# Minibinder variants against Limosilactobacillus prophage Lp3 protein 19

The binder covered a mostly helical surface of prophage Lp3 protein 19, a head-to-tail joining protein from Limosilactobacillus. That surface combined aliphatic side chains, charged and polar patches, and a loop near the N-terminus. All structures were modelled, and every effect on binding came from a computed interface score rather than an experiment.

Target sequence: MEDSNLPEISVDTIKDALRIDGNDDDTLIKGYIDTAKEYVANAVIDGPASEPLTSSRKYRLAVIILVQFWYSNRATDMKQTPYQVRSLIQQLRGKFWQ

Starting sequence of the 94-residue binder: SDNVFAVRAYYDEDKGRIYTEALSKNFDKLPDKILNEIRIKAIAATYLKVLPEPDEEEEDQAFINQIIEDLKKRFGSVELEVVSDKEVRIIAER

Backbone model:
């Protein structure tokens, strides 16, 4: 994985961003991270999460926002991917599509 | 004022992390869902400023503008201030 100067996506990164104390949701958050990574990759390149896409700053951002959205709305009926995530996907498609 | 909710997000180079910090007394009294939305959006805006890509400035600004518009669905006014290439502030008012 090509590294950047910005934080990688991890359960701890998500917990810090959402101010989650304790470990009760670690497995759930890990599942959201894994799912969001593949969701965004499929939407952008119609394939599995892979380099160079996964090192892109906007890919990482789309995943973080999507995990926050799913976690925050896990007990409700979610109808659409957040607009900010859809916007990032469109920008990434312009750069990485094929 | 009780109707003003403000947060900053800033990049700490030594830790390689973006932190958030409440700037108003009442920020931490918001419901957790709303708090987390504002924090994530401040982090997102800071992330784009810390590591800008050549030829993406207009797209990055459009994304930041969408963050502001999305927050305006919950608040009467929203201001996003880019303090530096390492810090963003969001000031929301009911």
């Amino acid at each position: 994985m090509e590294d950047s100067n910005l934080p990688e996506i991890s359960v701890d990164t998500i917990k810090d961003a959402l101010r989650i104390d304790g470990n009760d949701d670690d497995t759930l958050i890990k599942g959201y991270i894994d799912t969001a990574k593949e969701y965004v990759a499929n939407a952008v390149i119609d394939g599995p999460a892979s380099e160079p896409l996964t090192s892109s700053r906007k890919y990482r951002l789309a995943v973080i926002i999507l995990v926050q959205f799913w976690y925050s709305n896990r007990a409700t009926d979610m109808k659409q991917t957040p607009y900010q995530v859809r916007s990032l996907i469109q920008q990434l498609r312009g750069k990485f599509w094929q | 004022s009780d109707n003003v909710f403000a947060v900053r997000a800033y990049y700490d180079e030594d830790k390689g992390r973006i932190y958030t910090e409440a700037l108003s007394k009442n920020f931490d009294k918001l419901p957790d869902k709303i708090l987390n939305e504002i924090r994530i959006k401040a982090i997102a805006a800071t992330y784009l400023k810390v590591l800008p890509e050549p030829d993406e400035e207009e797209e990055d600004q459009a994304f930041i503008n969408q963050i502001i518009e999305d927050l305006k669905k919950r608040f009467g006014s929203v201001e996003l201030e880019v303090v530096s290439d390492k810090e963003v502030r969001i000031i929301a008012e009911r």

Each mutant was made from, and compared with, the best design up to that point, called the parent sequence.

Mutant 1. I67→M, in the binder's second helix, raised predicted affinity. Isoleucine had only grazed target Q84, whereas methionine packed against it, probably helped by its longer, flexible side chain. The replacement was kept.

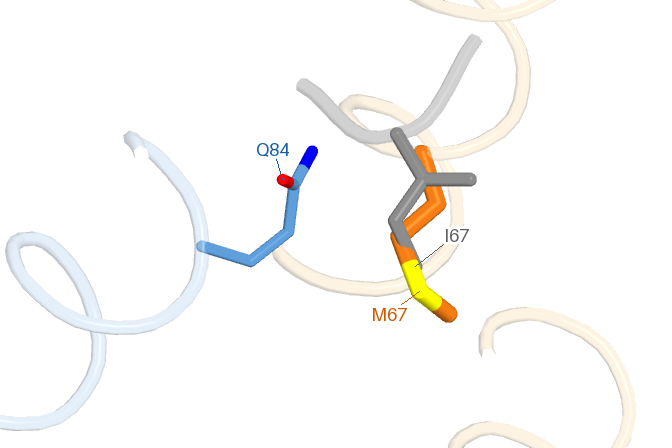
I67→M beside target Q84, with the old side chain gray, the new one orange and target residues blue. Here and below, any dashes link polar atoms that lie close in one sampled model; only those that persist from model to model count as bonds in the text.

Mutant 2. R17→N, in the binder's second strand, left the ranking about the same. Arginine had formed a salt bridge with target D12, while asparagine only brushed T13, D16 and R60. That bridge therefore seemed dispensable, though the parent sequence retained arginine.

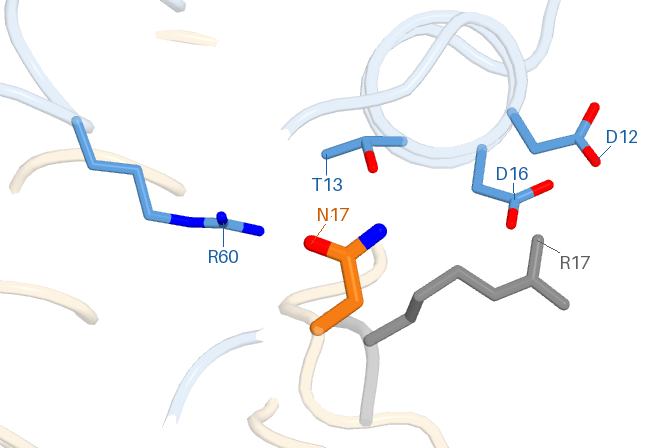
R17→N with target D12, T13, D16 and R60.

Mutant 3. L51→Y, in the loop between the binder's helices, ranked higher and was carried forward. Both residues touched target L6 and hydrogen-bonded to R57 through their backbone, but side-chain packing shifted from R57 to P7. Binder Y47 also gained a hydrogen bond to the backbone of target R57. Aromatic rings suit proline, although the benefit may have come from the neighboring adjustment.

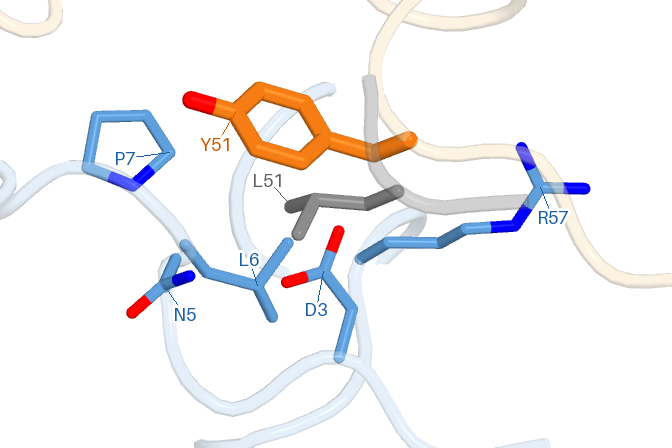
L51→Y with target D3, N5, L6, P7 and R57.

Mutant 4. With E56→K, in the same loop, predicted affinity fell sharply. Glutamate had formed salt bridges with target R57, K58 and K95; lysine scarcely reached R57. The reversal removed those pairings and presumably added repulsion from this basic patch.

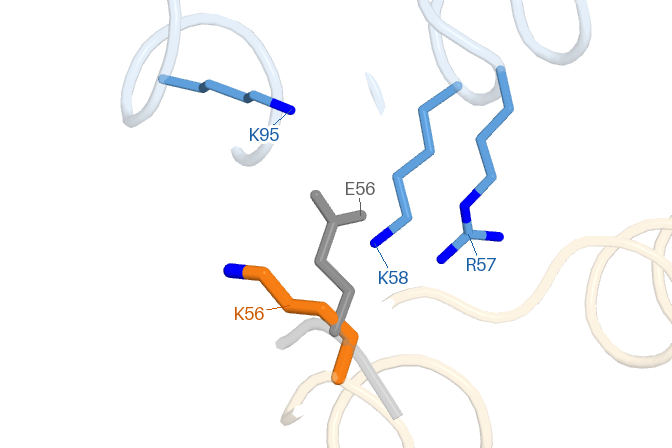
E56→K with target R57, K58 and K95.

Mutant 5. Y47→V, in the binder's first helix, was inferior by the score. Tyrosine had rested against target P7, R57 and L61 and hydrogen-bonded to the R57 backbone. Valine kept only L61, suggesting that the ring's reach, its hydroxyl or both mattered.

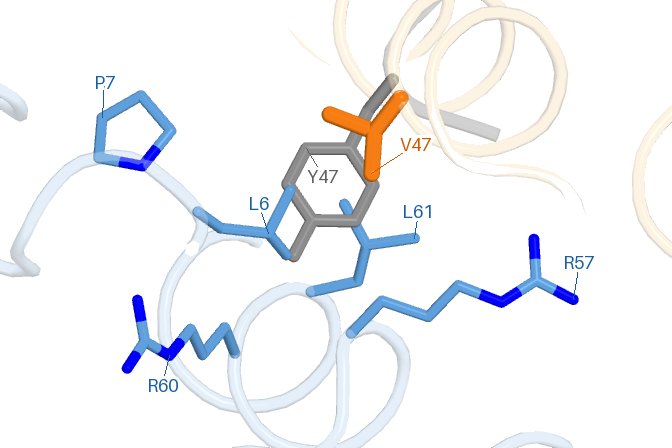
Y47→V with target L6, P7, R57, R60 and L61.

Mutant 6. E56→Y, in the binder's loop, ranked far lower. The salt bridges to target R57, K58 and K95 gave way to glancing contact with the lysines. A large neutral ring apparently could not stand in for a negative charge.

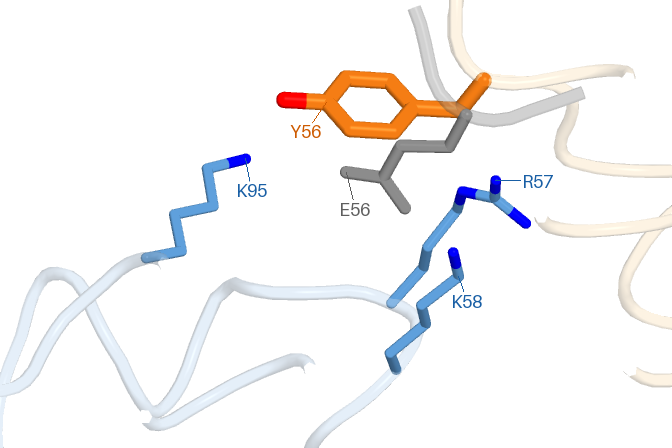
E56→Y with target R57, K58 and K95.

Mutant 7. L48→E in the binder's first helix, with M67→I and D70→T in the second, ranked far lower. Previously, binder L48 had lain against target L61 and M67 against Q84, which D70 barely reached. The mutant could not be placed reliably, so its contacts were unknown. A charge beside hydrophobic L61 was a plausible cost, but the replacements were not separated here.

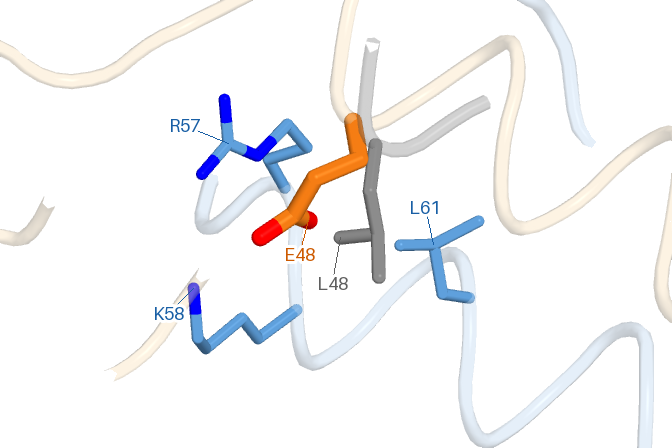
L48→E with target R57, K58 and L61.

Mutant 8. R17→L, on the binder's second strand, lowered predicted affinity. In the current parent sequence, arginine paired with target D16; leucine only skimmed T13 and D16. Since asparagine had been tolerated without a salt bridge, the likelier problem was a hydrophobic side chain in polar surroundings.

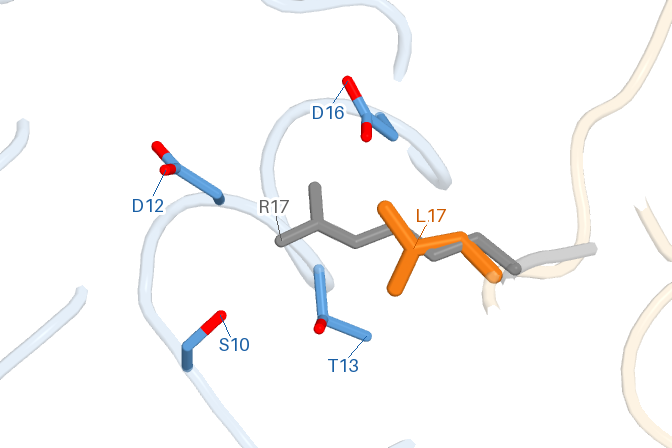
R17→L with target S10, D12, T13 and D16.

Mutant 9. R39→L, Y51→L and Q66→E, spanning the binder's helices and connecting loop, were together inferior by the score. L39 still touched target R19, without the opposing positive charges, and E66 stayed on target Y83 while adding a hydrogen bond to S87. L51 traded target P7 for R57, and binder Y47 lost its hydrogen bond. Undoing the earlier gain at position 51 may have outweighed the other changes.

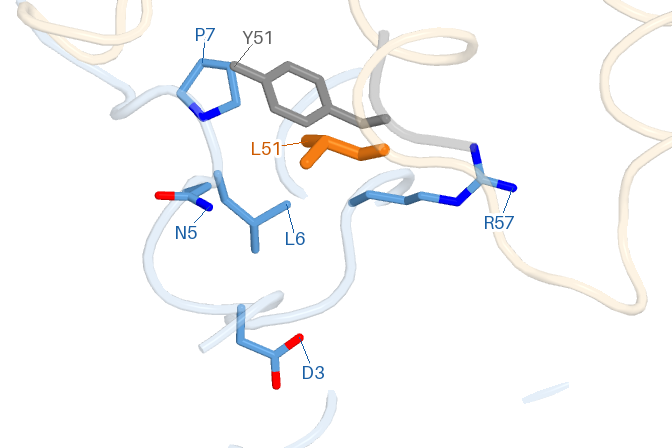
Y51→L with target D3, N5, L6, P7 and R57.

Mutant 10. R17→H, on the second strand, left predicted affinity essentially unchanged and was not adopted. Histidine replaced the salt bridge to target D16 with a hydrogen bond and lay against D12, T13 and D16. The position appeared to accept varied polar residues without rewarding extra contact.

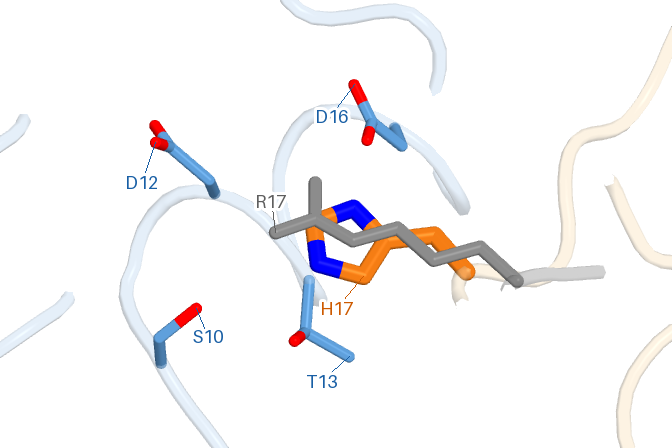
R17→H with target S10, D12, T13 and D16.

Mutant 11. F63→I, in the binder's second helix, ranked lower. Phenylalanine had covered target Q84, S87 and L88; isoleucine held S87 and L88 but exchanged Q84 for Q91. The broad ring probably fitted better, although losses elsewhere, including a salt bridge from binder E59 to target K58, could have contributed.

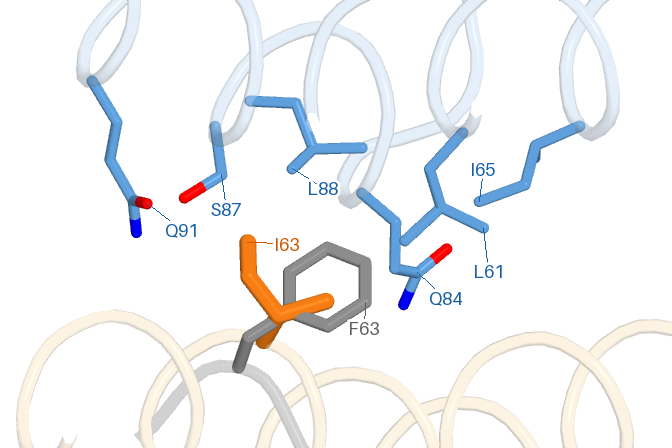
F63→I with target L61, I65, Q84, S87, L88 and Q91.

Mutant 12. With R39→P and I40→E in the binder's first helix and F63→L in the second, predicted affinity fell. Proline nearly lost contact with target R19, and leucine lost S87. Glutamate left target I65 for L18 and a hydrogen bond to S72. Helix strain from proline, a partly buried charge or the missing ring could each have been responsible.

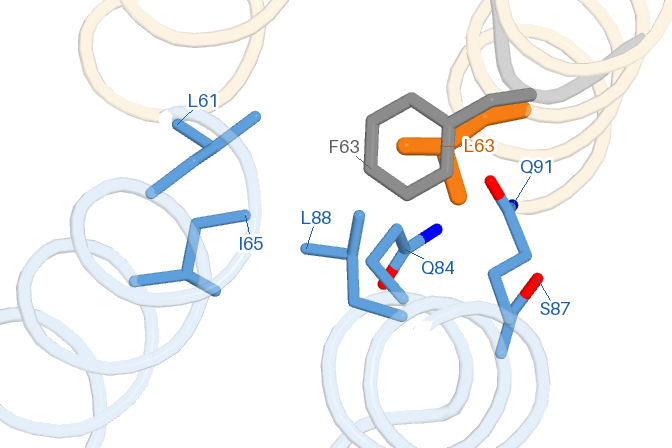
F63→L with target L61, I65, Q84, S87, L88 and Q91.

Mutant 13. Y51→T, in the binder's loop, ranked about level with the parent sequence, which kept tyrosine. Threonine preserved the backbone hydrogen bond to target R57 and packed against L6 and R57 instead of L6 and P7. The ring thus seemed unnecessary. Leucine had made the same contacts as threonine, so these did not explain their different outcomes.

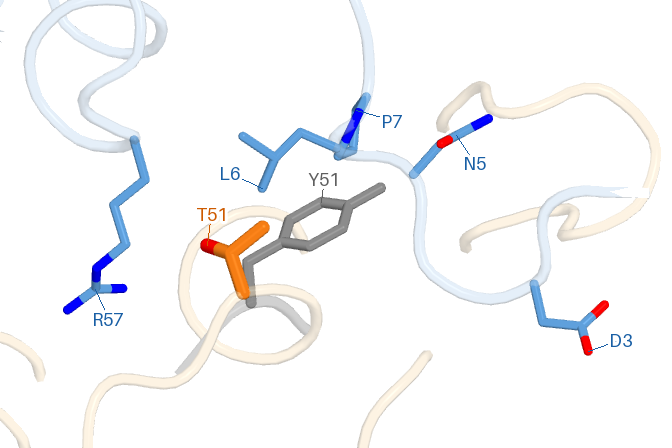
Y51→T with target D3, N5, L6, P7 and R57.

Mutant 14. R39→Y, Y51→F and F63→Q, across the binder's helices and loop, were far inferior by the score. Y39 hydrogen-bonded to target R19, and F51 added target N5 to L6 and P7. Q63 hydrogen-bonded to target S87 but lost Q84, while binder Y47's hydrogen bond moved from target R57 to P7. Losing F63 was a reasonable suspect, given mutant 11, but its share was unresolved.

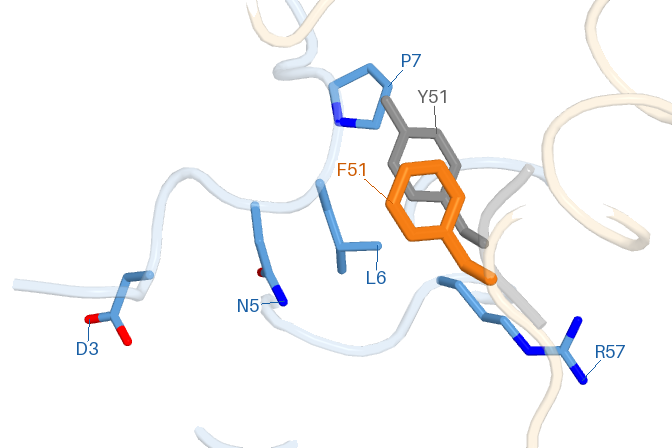
Y51→F with target D3, N5, L6, P7 and R57.

Mutant 15. I40→F, in the binder's first helix, ranked lower. Isoleucine had sat against target I65 and Q68; phenylalanine kept Q68 and reached A17, L18 and I64, but left I65. Binder N36 also lost its hydrogen bond to target S72, hinting that the added bulk disturbed the helix's fit.

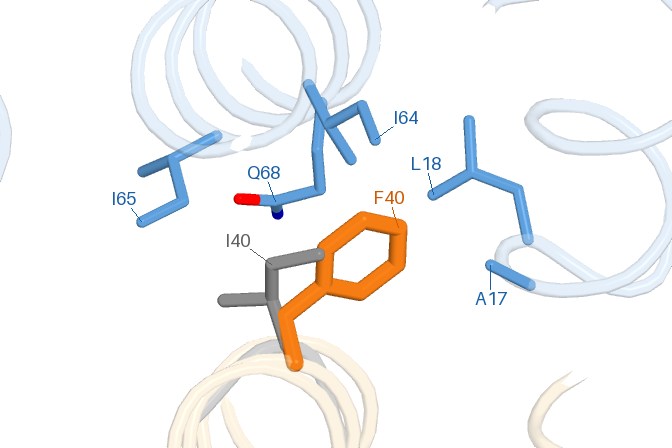
I40→F with target A17, L18, I64, I65 and Q68.

Mutant 16. E56→N, in the binder's loop, brought a large fall in predicted affinity. Asparagine made only marginal contact with target K58, and the salt bridges disappeared. Positive, aromatic and neutral polar replacements had all fared similarly, pointing to the lost negative charge as the common cause.

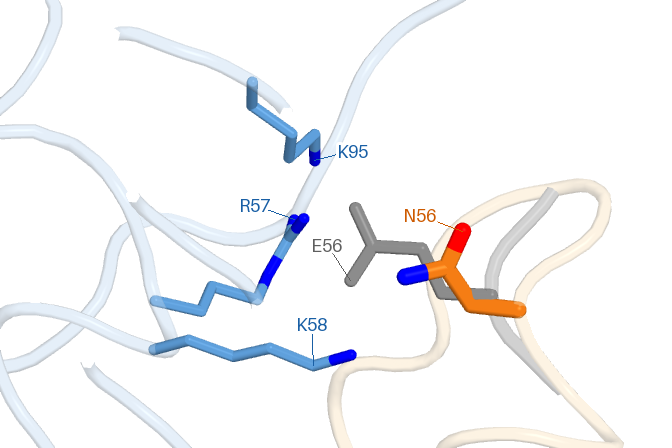
E56→N with target R57, K58 and K95.

Mutant 17. Y19→K in the binder's second strand, with D32→E and I43→V in the first helix, was superior by the score, and all were kept. D32 had lacked a stable partner, whereas the longer glutamate formed a salt bridge with target R74. K19 stayed against target D16, now with a complementary charge, and V43 stayed against target A17. Better charge matching was a plausible explanation, but no replacement was tested alone.

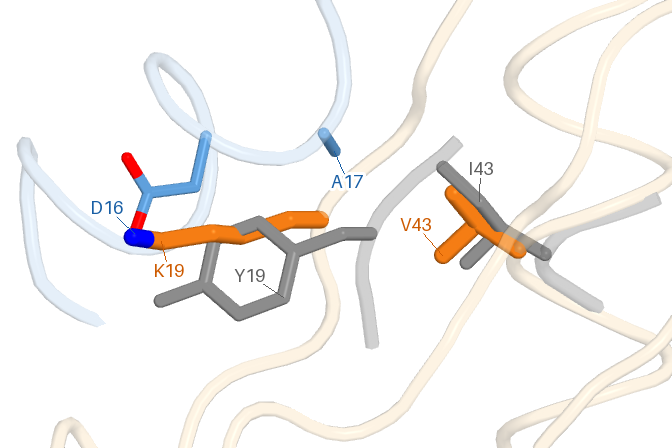
Y19→K and I43→V with target D16 and A17.

Mutant 17 was the best design overall, carrying Y19→K, D32→E, I43→V, L51→Y and I67→M. It ranked far higher than the starting sequence, and its interface was predicted with confidence.

Final sequence: SDNVFAVRAYYDEDKGRIKTEALSKNFDKLPEKILNEIRIKAVAATYLKVYPEPDEEEEDQAFINQMIEDLKKRFGSVELEVVSDKEVRIIAER

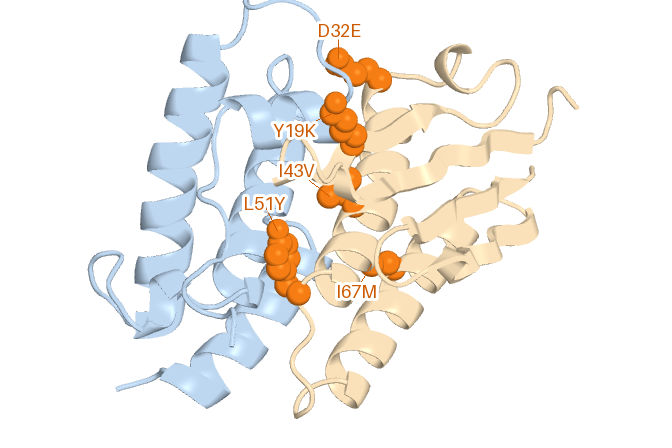
The final complex, with the target pale blue, the binder pale orange and side chains that differ from the start as orange spheres.

The predictions most clearly favored glutamate at binder position 56, facing target R57, K58 and K95, a patch that binder D60 also engaged. On the neighboring helical surface they favored isoleucine at 40 against target I65 and Q68, tyrosine at 47 across R57 and L61, phenylalanine at 63 over Q84, S87 and L88, and methionine at 67 against Q84. Binder position 51 accepted tyrosine or threonine, and position 17 accepted arginine, asparagine or histidine. Support for binder K19, E32, V43 and L48 came only from combined replacements.

The changes to avoid, by the score, were removing the negative charge at 56, replacing the rings at 47 or 63 with smaller side chains, adding aromatic bulk at 40 and placing leucine at 17. Extra contacts alone did not reliably raise predicted affinity.